# Designing a minibinder against a DUF192 domain-containing protein

The target, a DUF192 domain-containing protein from Gammaproteobacteria: MRLQSYARNLRLALALCMLVIPSTSNLVGQLASPLYERPQQALRIHTTDGSIVHLKTVIVSNREDMRRGLMHVTHLPLNMTMLFVYERPRPASMWMKNTLISLDMWWIDTNFTVQHIAHQTKPLSLDPIGLDEPVRAVLEINAGLSRMLGVSKGAKVELVR

The starting binder: PPDISWLYPFLLDDDNAIFLEAAYIISQLIIEYIDEANISDMEKWLKLIEEIVKESKKRGFKKLHKLMKEARKALRKMIKEKKSQ

All structures and outcomes here are computed, so experiments might tell a different story.

## Ala23Val/Gln28Tyr

Q: Binder Ala23 grazes target Ile21, and Gln28 rests against target Met18. With Ala23Val/Gln28Tyr, does the predicted hold change?

A: Yes, it weakens, so the starting design remains the incumbent. Val23 meets Ile21 and Tyr28 keeps Met18, but binder Asp3 loses its backbone hydrogen bond to target Ile52. The extra bulk seems to buy little.

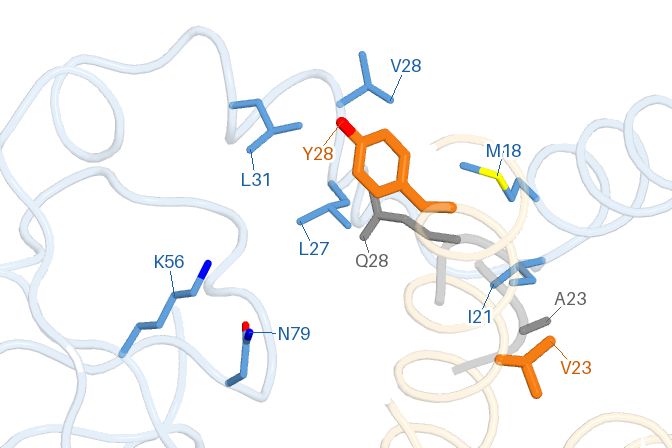
Gln28Tyr and Ala23Val near target Met18 and Ile21, with old side chains gray, new ones orange and target residues blue. These views use one predicted model apiece and draw its polar contacts as dashes; the text counts only contacts that most of the models share.

## Gln28Tyr/Lys82Ile

Q: Binder Gln28 contacts target Met18, and Lys82 contacts target Leu3. How does Gln28Tyr/Lys82Ile compare with the incumbent?

A: It is predicted to underperform. Both contacts survive, but the binder shifts and its N-terminus leaves target residues 52–54. Tyr28 is common to both setbacks, though never tested alone.

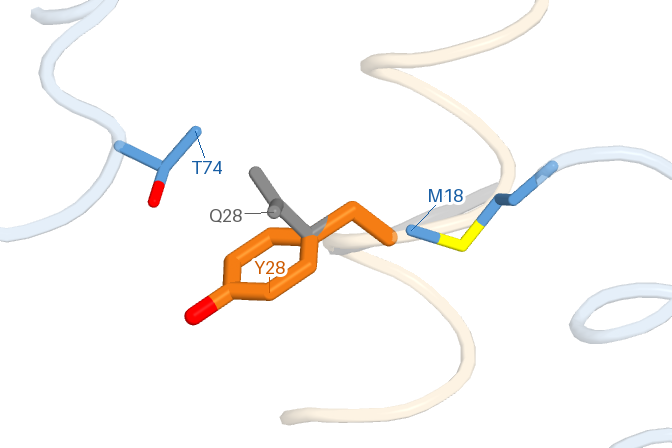
Gln28Tyr near target Met18 and Thr74, with the old binder laid onto the new pose.

## Gln28Lys/Leu64Phe

Q: Binder Gln28 lies on target Met18, and Leu64 on target Cys17 and Ile21. Does Gln28Lys/Leu64Phe leave binding intact?

A: No, predicted binding is badly impaired. Lys28 retains Met18 and Phe64 adds target Val20, yet the Asp3 backbone bond disappears. A rigid ring may fit poorly here, or a charge may be unwelcome beside Met18.

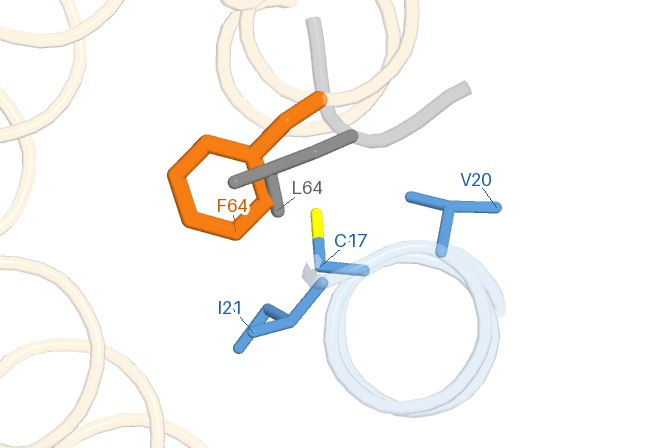
Leu64Phe beside target Cys17, Val20 and Ile21.

## Glu21Asp/Lys77Gly

Q: Binder Glu21 hydrogen-bonds to target His75 and the Leu78 backbone, while Lys77 leans on target Tyr6. What does Glu21Asp/Lys77Gly do to complex formation?

A: Complex formation is predicted to be disfavoured. The binder moves, Asp21 trades those bonds for a contact with target Thr24, and Gly77 hardly reaches Tyr6. Aspartate is probably too short, and glycine may also destabilise its helix.

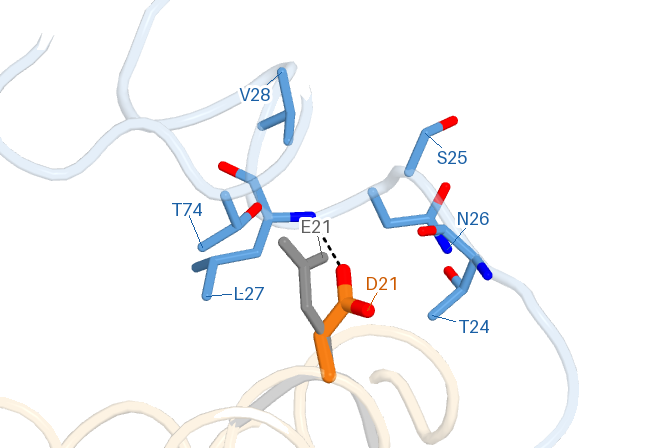
Glu21Asp near target Thr24, Asn26 and Thr74, with the old binder overlaid on the new pose.

## Leu20Arg/Ala74Phe

Q: Binder Leu20 covers target Ile21 and Pro22, and Ala74 sits against target Asn9 and Leu10. Is a colleague right that Leu20Arg/Ala74Phe would bind more poorly than the incumbent?

A: Yes, much more poorly in the prediction. Arg20 loses Pro22, while Phe74 adds target Tyr6. Charge on a hydrophobic patch or a ring in alanine's small space could be responsible.

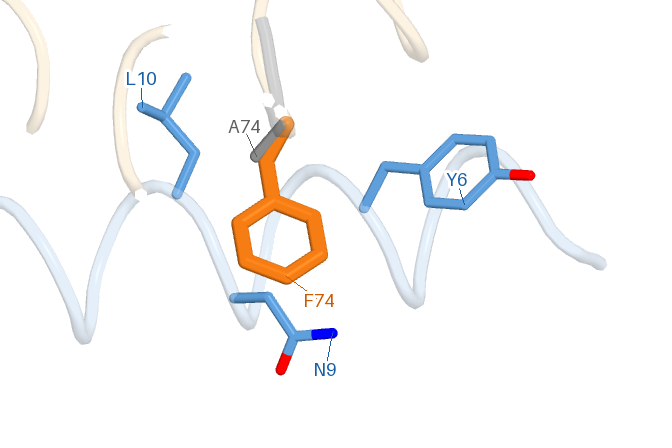
Ala74Phe by target Tyr6, Asn9 and Leu10, with the old binder superimposed on the new pose.

## Asp3Ser/Ala22Ile

Q: Binder Asp3 bonds backbone to backbone with target Ile52, and Ala22 skims target Leu78. Is Asp3Ser/Ala22Ile expected to enhance or reduce affinity?

A: It is expected to reduce it. The binder repositions, Ser3 has no lasting partner, and Ile22 meets target Leu31. Serine could make the same backbone bond, so its loss may reflect the overall movement.

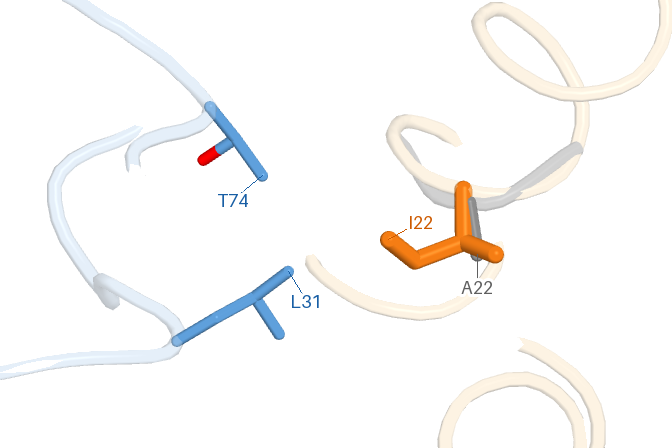
Ala22Ile near target Leu31 and Thr74, with the old binder laid onto the new pose.

## Ala17Gly/Ile31Glu

Q: Binder Ala17 has no consistent partner, whereas Ile31 touches target Arg11, Leu14 and Ala15. Does Ala17Gly/Ile31Glu hold on any differently?

A: Not really; the prediction is about the same, and the incumbent stays. Gly17 remains unengaged. Glu31 gives up Ala15 but forms a salt bridge with Arg11, which may offset the lost hydrophobic contact.

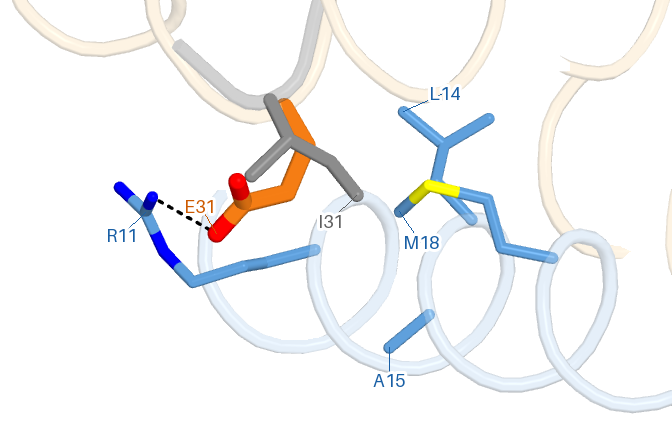
Ile31Glu among target Arg11, Leu14, Ala15 and Met18.

## Ser27Phe/Leu67Glu

Q: Binder Ser27 faces target Leu14 and Met18, and Leu67 lies along target Leu16, Cys17 and Val20. How does Ser27Phe/Leu67Glu measure up?

A: It is predicted to outperform the incumbent and takes its place, carrying both mutations forward. Phe27 spans target Leu14, Cys17, Met18 and Ile21, while Glu67 keeps only Leu16. The ring plausibly fills a hydrophobic space that serine left open, although neither mutation is tested separately.

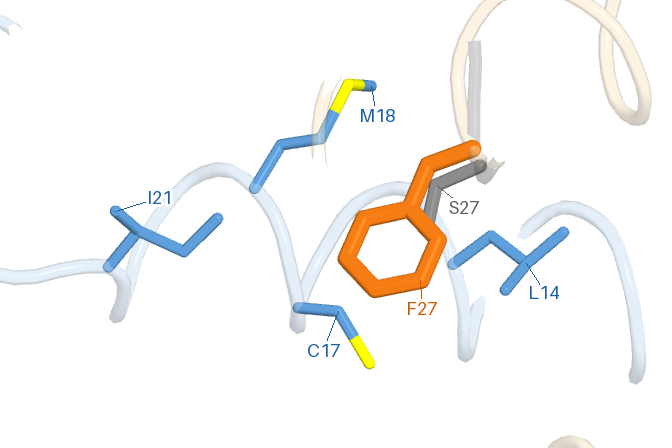
Ser27Phe against target Leu14, Cys17, Met18 and Ile21.

## Ile34Glu/Lys82Leu

Q: Binder Ile34 nestles against target Ala7 and Leu10, and Lys82 now only brushes target Leu3. Does binding survive Ile34Glu/Lys82Leu intact?

A: No, it is predicted to suffer greatly. Leu82 contacts Leu3, and Glu34 abandons its hydrophobic partners for a salt bridge with target Arg11. That bridge probably cannot replace the packing. However, both mutants with a hydrophobic residue at 82 fare poorly, so the blame may be shared.

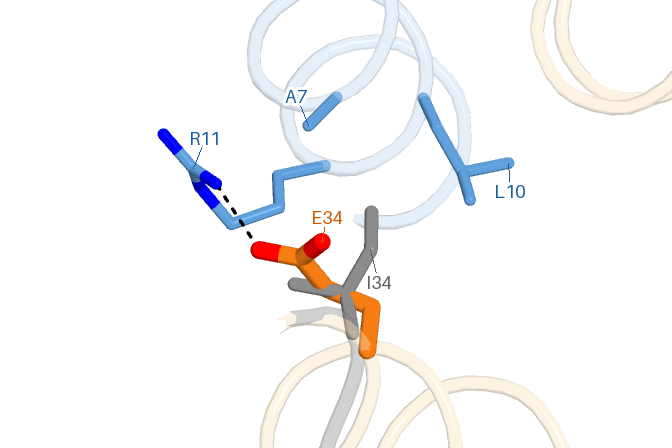
Ile34Glu near target Ala7, Leu10 and Arg11.

## Leu64Met/Lys77Phe

Q: In the incumbent, Leu64 touches target Cys17 and Val20, and Lys77 touches target Tyr6. How does Leu64Met/Lys77Phe affect complex formation?

A: It is predicted to leave it essentially unaffected, and neither mutation is kept. Met64 switches to target Ile21, and Phe77 stays on Tyr6. Flexible methionine may adapt to this site more readily than phenylalanine does.

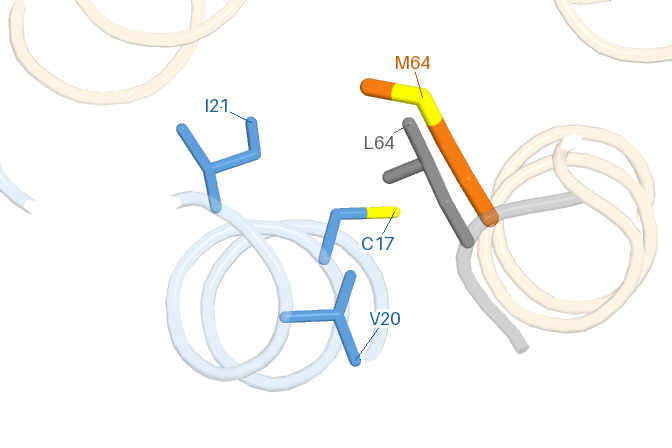
Leu64Met beside target Cys17, Val20 and Ile21.

## Glu21Asp/Lys63Arg

Q: Binder Glu21 bonds to target His75 and the Leu78 backbone, and Lys63 contacts target Val20. Would Glu21Asp/Lys63Arg bind more poorly, as a colleague suspects?

A: Yes, predicted binding is far weaker. Arg63 keeps Val20 and Asp21 keeps His75, but the Leu78 backbone bond is gone. So are the bonds from binder Asp3 and Tyr33 to target Ile52 and His54. Both Asp21 mutants lose the Leu78 bond, suggesting that glutamate's reach matters.

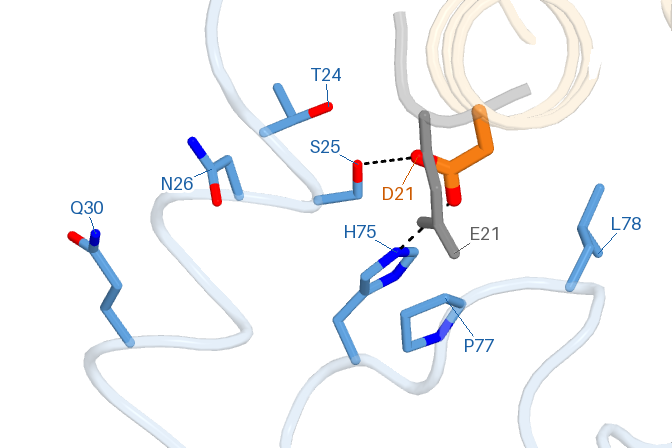
Glu21Asp near target His75, Pro77 and Leu78.

## Glu70Ile/Glu81Val

Q: Binder Glu70 just reaches target Ala13, and Glu81 rests on target Leu3 and Tyr6. Should Glu70Ile/Glu81Val raise or lower affinity?

A: It is expected to do neither, so the incumbent stands. Ile70 settles against Ala13, and Val81 keeps the same partners. These positions may be too peripheral for added hydrophobicity to pay.

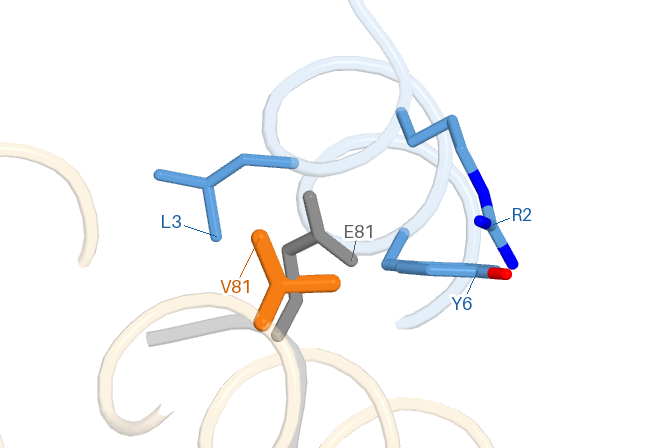
Glu81Val near target Arg2, Leu3 and Tyr6.

## Ala22Ile/Gln85Ser

Q: Binder Ala22 and Gln85 lightly touch target Leu78 and Leu3, respectively. Does Ala22Ile/Gln85Ser alter the binder's hold?

A: Yes, the modelled hold is much weaker. Ile22 only grazes target Thr74, Ser85 has no stable contact, and the binder slides, losing the Asp3 backbone bond. Both Ile22 mutants displace the binder, which suggests that this position needs a small residue.

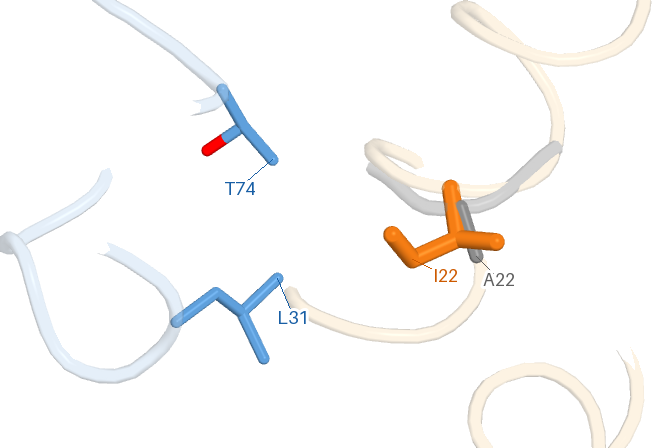
Ala22Ile near target Leu31 and Thr74, with the old binder overlaid on the new pose.

## Ala17Leu/Glu67Trp

Q: In the incumbent, Ala17 contacts target Asn26, and Glu67 contacts target Leu16. How does Ala17Leu/Glu67Trp compare?

A: It is predicted to fall short. Leu17 moves to target Leu27, and Trp67 adds target Val20 while binder Leu64 loses it. Tryptophan may merely displace a neighbour, though the contacts do not clearly explain the decline.

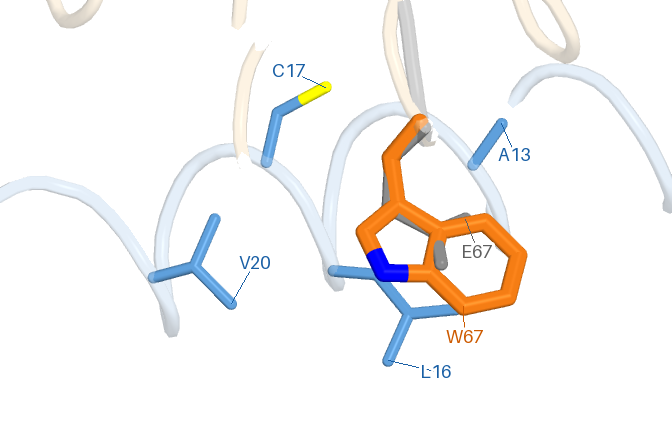
Glu67Trp by target Ala13, Leu16, Cys17 and Val20.

## Pro2Ile/Ile31Leu

Q: Binder Pro2 lies against target His54, and Ile31 against target Arg11 and Leu14. Does Pro2Ile/Ile31Leu preserve binding?

A: Yes, and predicted binding improves, making this mutant the incumbent. Ile2 contacts target Ile52, binder Pro1 gains a backbone hydrogen bond to that residue, and Leu31 keeps the same partners. Removing proline may let the N-terminus lie better along the target strand, and leucine suits a helix. Either could contribute.

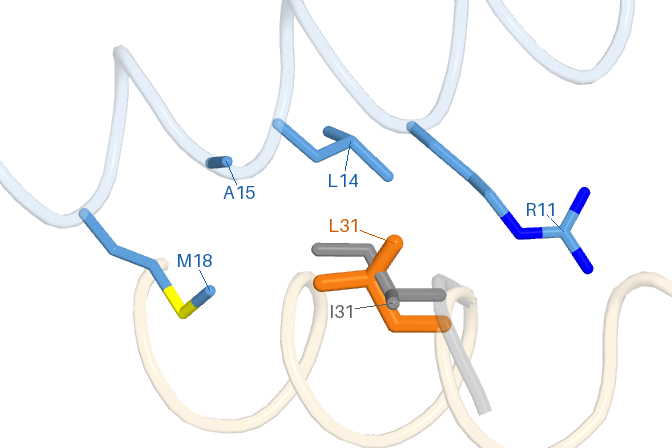
Ile31Leu among target Arg11, Leu14, Ala15 and Met18.

## What the predictions favor

The best design carries Pro2Ile/Ser27Phe/Ile31Leu/Leu67Glu and is predicted to be far better than the start, with a confidently modelled interface.

Its sequence: PIDISWLYPFLLDDDNAIFLEAAYIIFQLILEYIDEANISDMEKWLKLIEEIVKESKKRGFKKLHKEMKEARKALRKMIKEKKSQ

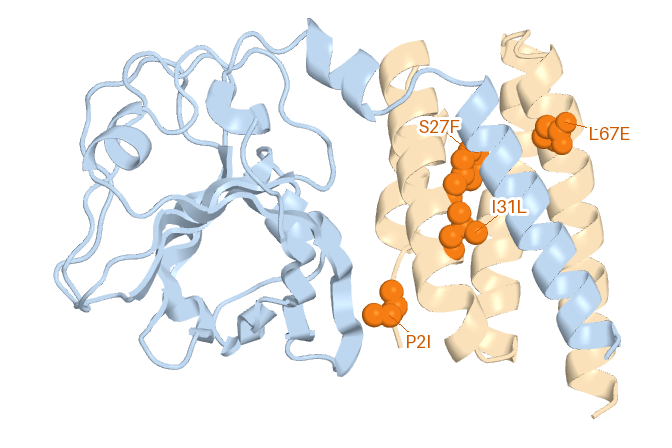
The whole final complex, with the target pale blue, the binder pale orange and side chains that differ from the start as orange spheres.

Along the target's N-terminal helix, the predictions favor well-fitted hydrophobic side chains. Binder Phe27 covers target Leu14, Cys17 and Met18, Leu31 adjoins Leu14, and Ile34 and Met78 meet Ala7 and Leu10. Position 64 appears to accept leucine or methionine. Charge seems tolerated at 31 and 67, and binder Asp35 pairs with target Arg11.

Elsewhere, the favored design keeps a long acidic side chain at 21 for target His75 and the Leu78 backbone, and backbone pairing between its N-terminus and target Ile52. Binder Trp6 and Phe10 cover the patch around target Leu78 and Leu145, and Tyr33 bonds to target His54, though these aromatics are never varied.

Because the mutations come in pairs, the cautions are inferences. The predictions most consistently argue against shortening binder Glu21, enlarging Ala22, replacing Gln28 with tyrosine or lysine, and making Lys82 hydrophobic. Charges at 20 or 34 and rings at 64 or 74 are also suspect. A new contact seems worthwhile only when the rest of the interface stays seated.